Engineer: The surface this binder covers is a patch of aromatic and aliphatic side chains, spread over helices and loops and bordered by charged residues. The target is a bacterial cytoplasmic protein, and the design is an 89-residue minibinder.

Target sequence: MWGRKSVEKAHAHCRNNRVALSRSDVCGCFYCLAIYSPSAITEWTDYDDSALCPKCGIDSVLAEDSGYPITKVFLTRMYARWFAIVHRVDGGQS

Starting binder: PSEEIKRRIREIFERLRRAAESESVPKEDILADIMNFKLLLHMLGVEPKDPIYEEIYRFRRAAEKEDYRRMREIQESELRSYVEEVLAR

A model of the two together, with the target as the first chain:
Amino acid sequence: MWGRKSVEKAHAHCRNNRVALSRSDVCGCFYCLAIYSPSAITEWTDYDDSALCPKCGIDSVLAEDSGYPITKVFLTRMYARWFAIVHRVDGGQS
Amino acid sequence: PSEEIKRRIREIFERLRRAAESESVPKEDILADIMNFKLLLHMLGVEPKDPIYEEIYRFRRAAEKEDYRRMREIQESELRSYVEEVLAR
Repeated sequence: MWGRKSVEKAHAHCRNNRVALSRSDVCGCFYCLAIYSPSAITEWTDYDDSALCPKCGIDSVLAEDSGYPITKVFLTRMYARWFAIVHRVDGGQS
Repeated sequence: PSEEIKRRIREIFERLRRAAESESVPKEDILADIMNFKLLLHMLGVEPKDPIYEEIYRFRRAAEKEDYRRMREIQESELRSYVEEVLAR
């Protein structure tokens, strides 16, 4: 269902996502792969309109209202596409 | 450590410069580089309110519009100065 084209299109939805988050029950970060309630978000960037992940501080949060699945599988594919240049081994954990 | 992160920041900044000059890099790859640039600044400890992020925002908006002349202008002005200052810390 969710292919390469969806991963490309979903990227824009981590920007200026304050409204989408306000209408969502769940969101997730495609850098650290954490999934949580939008109520956990306390910091913003881009003139207070783009969320910073409360777990890792990166502006890579997708709201469910964006229309993309907030699942570990989809977020992992987003990570692979958008963060391939910056990655590291966690010493065998996770 | 911070020296490795600074080296990666230099590399991405240079890659973004070349993308603006060549006008041949896919927009999505430029946007990925911009996101990784911000990630590296965060890892180096640059505060979210640092003025460098305002310049990166302007660069991203130009990239979204494929406004390569504007991207080159931003790269050669305030953004370059902020990057050099961050790398000197």

How do the two meet?

Analyst: Every structure and outcome here is a computed prediction, untested by experiment. Binder helix 2 lays M35 against target H11, F30 and F83, and L39 against target Y31, I58, F83 and V86. Its N36 and H42 hydrogen-bond to the backbones of target W82 and C56, respectively. Helix 3 faces target R15, D46 and Y47.

Engineer: What's the binding verdict on the binder mutations E47K, E54K and S81R?

Analyst: Favorable: predicted binding is much stronger. On helix 3, K54 rests against target Y47, which the glutamate only grazed. Binder positions 47 and 81 make no lasting contact before or after, so the contacts hardly explain so large a gain. This candidate becomes the current lead.

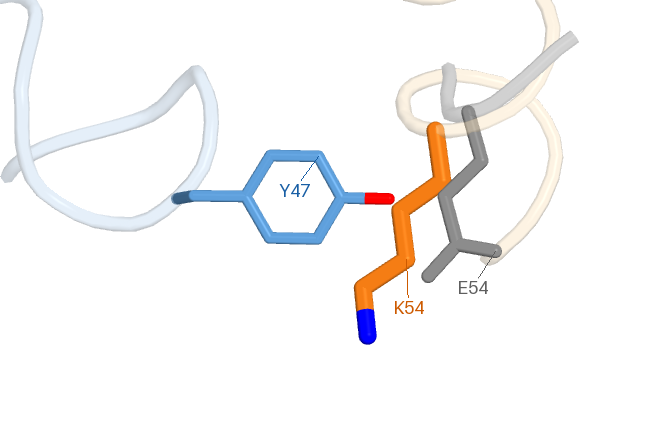
E54K beside target Y47, with the old side chain gray, the new one orange and target residues blue. Here and below, any dashes link polar atoms that lie close in one sampled model; some don't hold up in repeat predictions, and the text doesn't count them.

Engineer: Do E28R, L31V and L39F make the current lead stick better?

Analyst: No, modelled binding is far worse, and no reliable bound arrangement emerges. Binder E28 and L31 only brushed the target, whereas L39 sat among its hydrophobic residues. Phenylalanine may crowd that site, but its effect is not isolated.

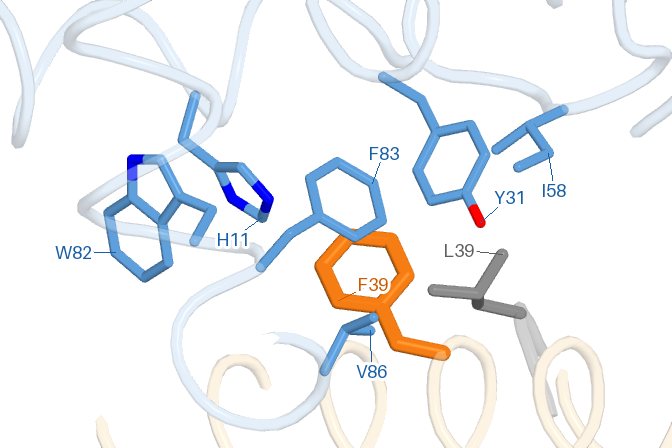
L39F among target Y31, I58, F83 and V86.

Engineer: Is binding diminished with R8N, I12L and K38N?

Analyst: Yes, greatly, in the prediction. Binder R8 hydrogen-bonded to the backbone of target I85 and touched target R88 and V89, while I12 leaned on that same I85. Neither replacement holds a contact. N38 swaps the salt bridge to target D59 for a hydrogen bond, plausibly a poorer match for a carboxylate.

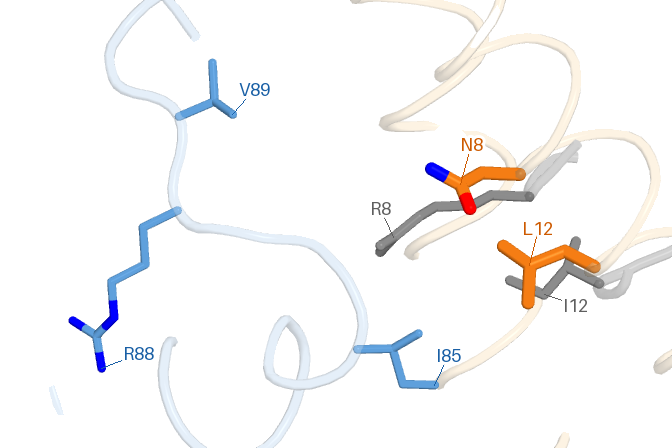
R8N and I12L near target I85, R88 and V89.

Engineer: Do R8K, L31F and Y57R improve complementarity?

Analyst: Yes, predicted binding improves. F31 settles against target H11, which leucine scarcely reached. R57 keeps the tyrosine's contacts and forms a salt bridge with target D46, as binder R60 loses its own. K8 retains only the contact with target V89. The credit cannot be divided, and all three mutations enter the current lead.

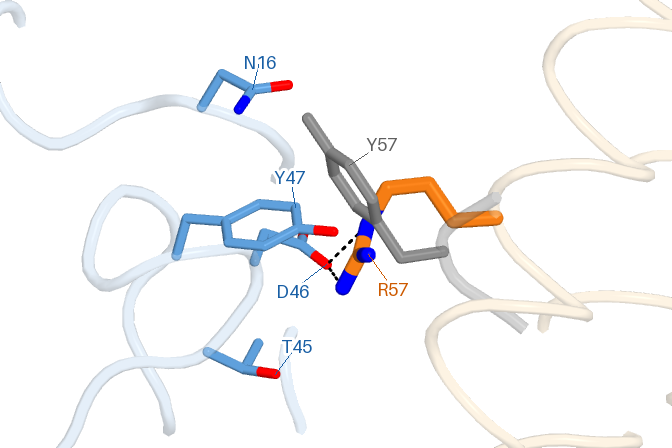
Y57R beside target T45, D46 and Y47.

Engineer: What's the verdict on E28N with H42D?

Analyst: Unfavorable: computed binding is much weaker. N28 replaces a like-charge approach to target E8 with hydrogen bonds, which looks helpful. However, D42 loses the histidine's bond to the target C56 backbone and its packing on target G57 and I58. That loss probably outweighs the gain.

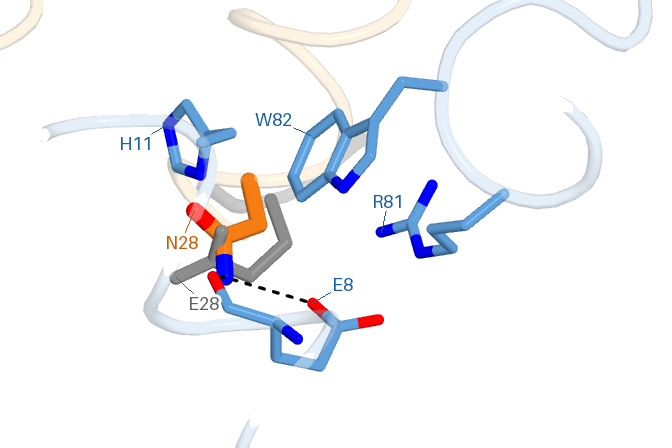
E28N near target E8, H11, R81 and W82.

Engineer: Does the binder hold on better with F31Y, L40K and R60N?

Analyst: No, it is predicted to bind far worse. The new tyrosine still meets target H11, but K40 loses a faint contact with target V86, and N60 only skims target R15, where arginine packed. Binder L39 also parts from target V86, so thinner packing may be responsible.

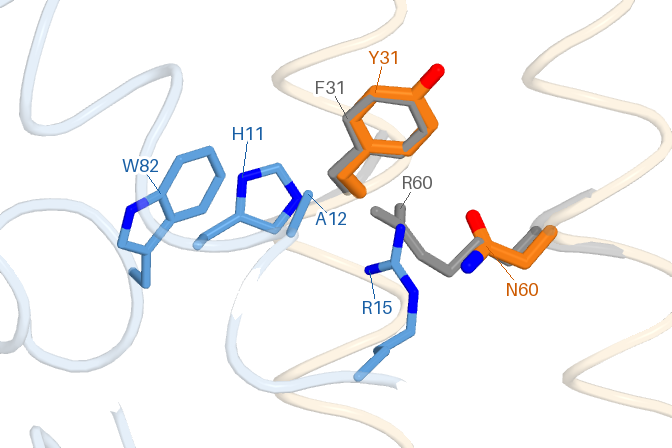
F31Y and R60N near target H11, A12, R15 and W82.

Engineer: Is binding reduced in the candidate carrying R15F, E28W and R61K?

Analyst: Yes, predicted binding drops. W28 removes a like charge and lies against target E8 and W82, but binder F15 and K61 give up light contacts with target I85 and N16, respectively. Binder R57 also loses its packing and salt bridge with target D46, which may be the greater cost.

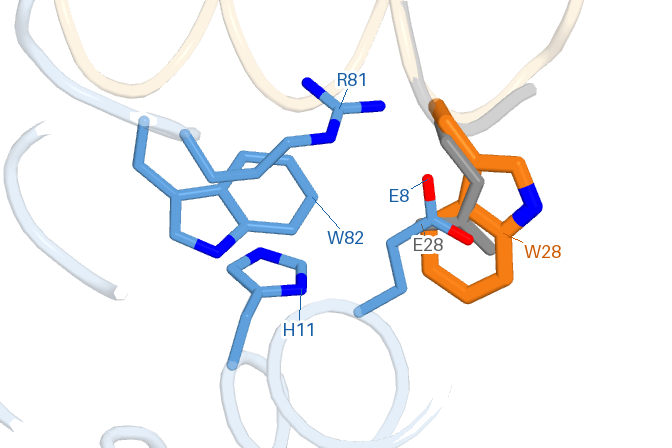
E28W beside target E8, R81 and W82.

Engineer: Do R57Y and R60E give a better fit?

Analyst: Yes, modelled binding improves. Binder R60 held a positive charge near target R15, and E60 makes a salt bridge there instead. The restored Y57 packs against target T45 and D46 and hydrogen-bonds to target D59, while binder R61 takes over the bridge to target D46. Better charge pairing is a likely reason. Both mutations join the current lead.

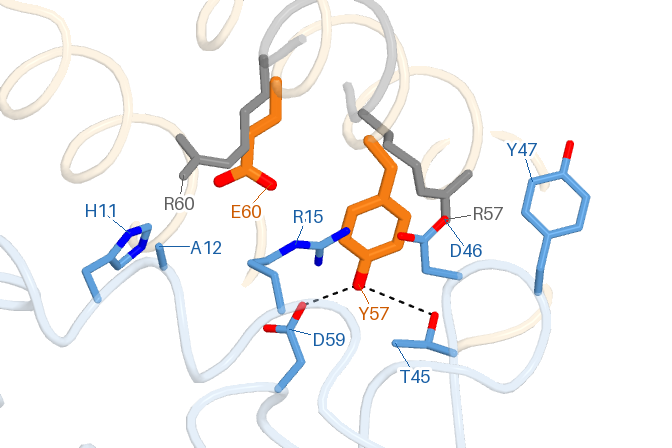
R57Y and R60E with target R15, T45, D46 and D59.

Engineer: How does binding fare with F31V, Y57F and E60F?

Analyst: Unfavorably: it is expected to weaken. V31 still touches target H11, but the new phenylalanines offer only packing. F57 loses the hydrogen bond to target D59, and F60 the salt bridge to target R15. Binder R61 also lets go of target D46. Losing this polar network probably matters.

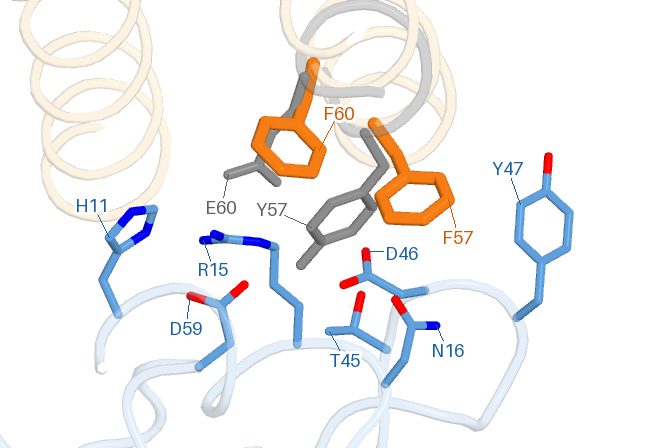
Y57F and E60F with target R15, D46, Y47 and D59.

Engineer: Do F31V, L39K and E60R make it stick better?

Analyst: No, predicted binding is far worse, and the binder shifts position. V31 keeps the contact with target H11. K39 brings a charge against target Y31, I58 and F83 and loses target V86, while R60 turns attraction to target R15 into repulsion. Either mismatch could contribute.

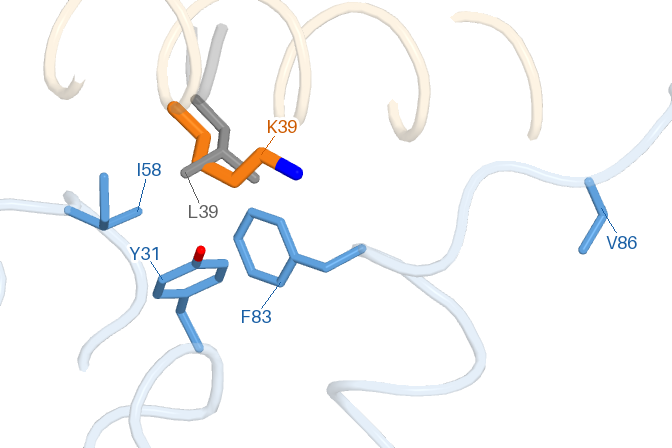
L39K among target Y31, I58, F83 and V86.

Engineer: Is binding diminished by D29N, K38Y and L39I?

Analyst: Yes, sharply, according to the prediction, which yields no trustworthy placement of the binder. The mutations remove the charges that paired with target R81 and D59 and alter the branching at binder position 39. Lost salt bridges are a plausible cause, but there are no new contacts to inspect.

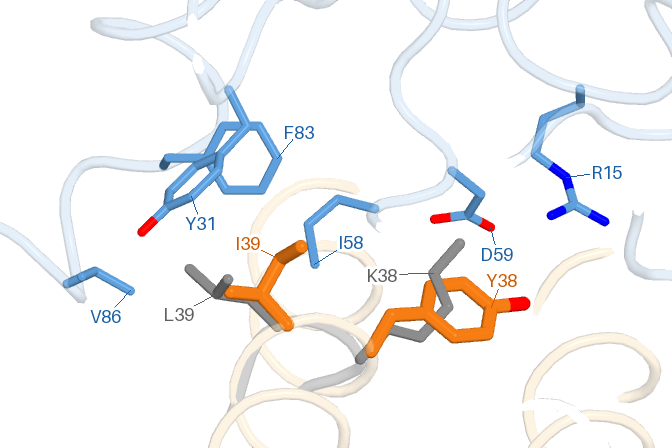
L39I and K38Y, laid onto the earlier design's pose, near target Y31, I58, D59 and F83.

Engineer: Is complementarity better with R15M, N36T and K54E?

Analyst: No, computed binding worsens greatly. M15 tightens a faint contact with target I85, and E54 gains a hydrogen bond to target Y47. T36, though, loses the asparagine's bond to the target W82 backbone. That may be the cost, although K54E also reverses a mutation from an earlier improvement.

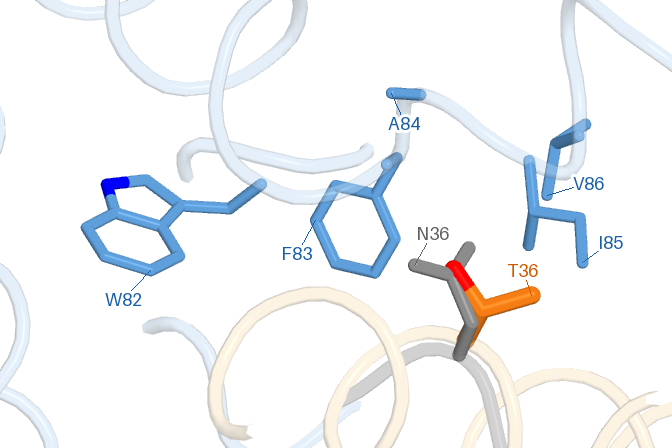
N36T beside target W82, F83, I85 and V86.

Engineer: What's the verdict on L39A with R61M?

Analyst: Indifferent: no real change in predicted binding, so the current lead stays. Of the leucine's partners, A39 keeps only target F83. M61 trades the salt bridge with target D46 for packing on target R15. Binder N36 gains a bond to the target I85 backbone, which may compensate, but the contacts don't fully explain this tolerance.

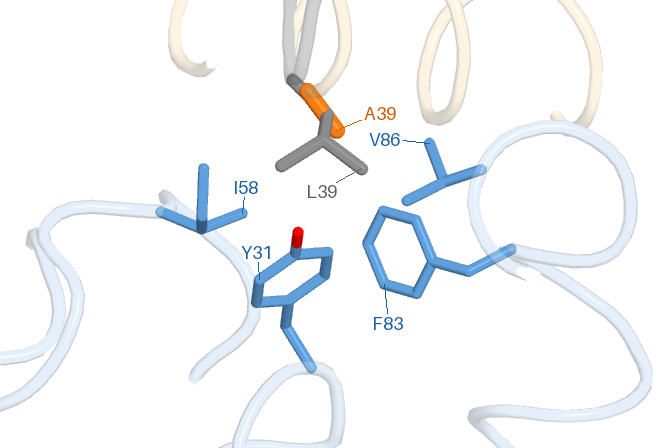
L39A among target Y31, I58, F83 and V86.

Engineer: Do E28V, N36G and R61Q tighten the binder's hold?

Analyst: No, modelled binding is worse. V28 still lies against target E8 and W82, without the like charge. G36 loses the bond to the target W82 backbone, and Q61 the bridge to target D46. Since the previous candidate tolerated losing that bridge, suspicion falls more on glycine, which can also destabilize a helix.

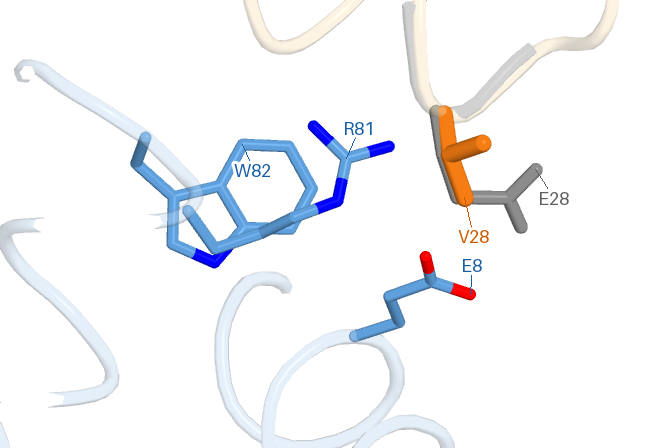
E28V beside target E8, R81 and W82.

Engineer: Is binding diminished with K8R and Y57F?

Analyst: No, it is predicted to stay about level. R8 reaches target V89, where lysine had no stable contact, but nears the positive target R88. F57 keeps its place on target T45 and D46 without bonding to target D59, suggesting that the hydroxyl is dispensable here. Neither mutation is kept.

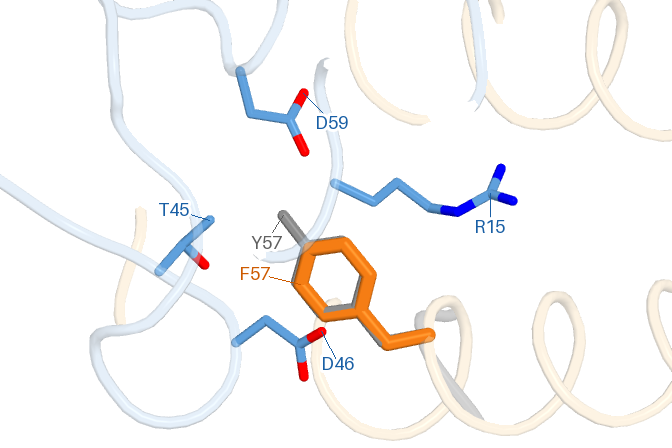
Y57F near target T45, D46 and D59.

Engineer: Do H42L and P48N improve the fit?

Analyst: No, predicted binding worsens. In the binder's loop, N48 touches target L52 as proline did. L42 still covers target G57 and I58, but its side chain cannot hydrogen-bond to the target C56 backbone. That bond may matter, as may the proline's rigidity.

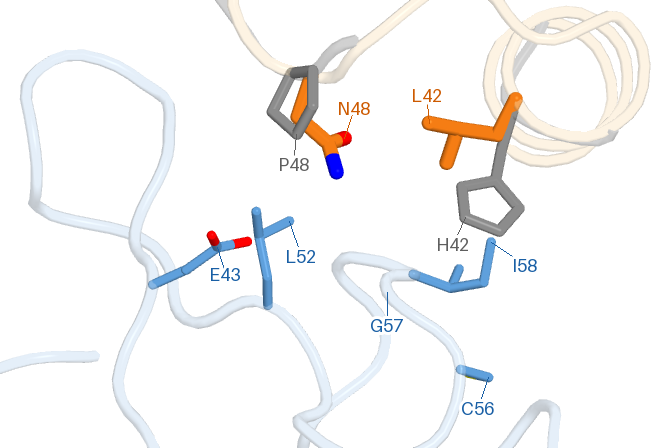
H42L and P48N with target L52, C56, G57 and I58.

Engineer: What's the binding verdict on H42D, P48H and R61H?

Analyst: Unfavorable: weaker binding is expected. H48 keeps target L52 and adds a hydrogen bond to target T45, but H61 loses the bridge to target D46. D42 retains only target I58, so the missing bond to target C56 is again a suspect.

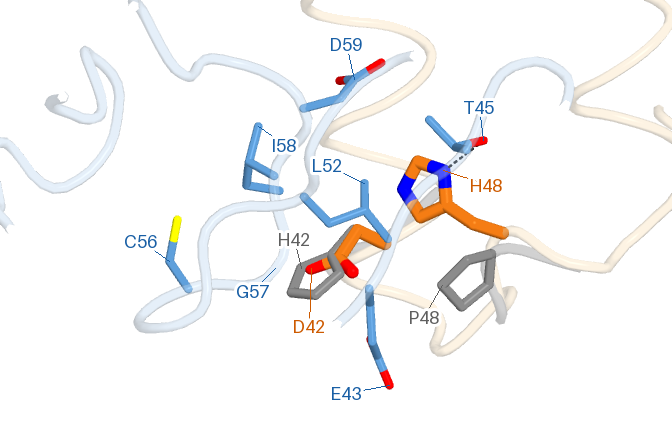
P48H and H42D with target T45, L52, C56 and I58.

Engineer: Does the binder stick better with I12M and A32G?

Analyst: No, computed binding stays roughly where it was. M12 leaves target I85, and G32 only grazes target W82, where alanine packed. The binder shifts, bringing its E28, F31 and M35 into new contacts with target H11, R15 and W82, respectively, which may offset the losses. The current lead is unchanged.

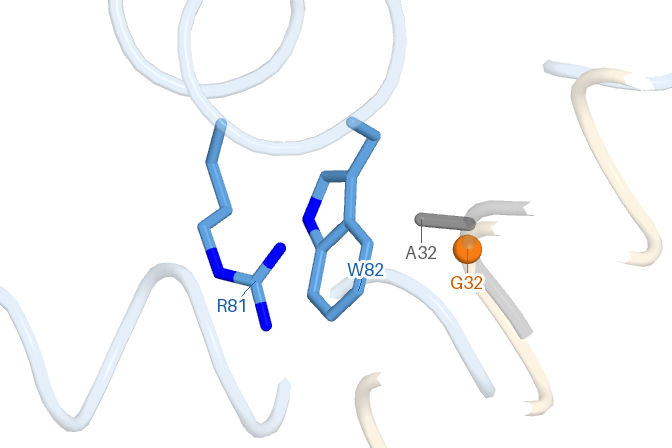
A32G beside target R81 and W82.

Engineer: Which design comes out best overall?

Analyst: The candidate that introduced R57Y and R60E. Relative to the start it carries R8K, L31F, E47K, E54K, R60E and S81R, with tyrosine back at position 57. Its interface is modelled with confidence, and its predicted binding is far better than the starting design's.

Final binder: PSEEIKRKIREIFERLRRAAESESVPKEDIFADIMNFKLLLHMLGVKPKDPIYKEIYRFERAAEKEDYRRMREIQESELRRYVEEVLAR

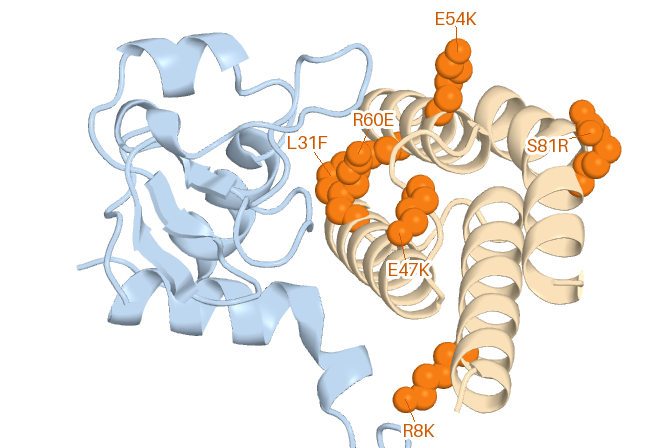
The whole final complex, with the target pale blue, the binder pale orange and side chains that differ from the start as orange spheres.

Engineer: What does this target want from a binder?

Analyst: The predictions favor a helix with a nonpolar face: F31 on target H11, A32 on target W82, and M35 and L39 around target F83. They also favor N36 and H42, whose side chains can hydrogen-bond to the target backbone, and every candidate replacing either fares worse. Around these they favor complementary charges, with D29 and E60 facing target R81 and R15, and K38 and R61 facing target D59 and D46, though R61 appears replaceable. An aromatic ring at binder position 57 suits target T45 and D46.

Because the mutations come in groups, these preferences are inferences. The predictions argue against losing the backbone bonds, removing the charge from binder K38, or placing a positive residue opposite target R15. At binder position 39, a candidate with alanine holds level, while those with phenylalanine, isoleucine or lysine are all predicted to bind far worse.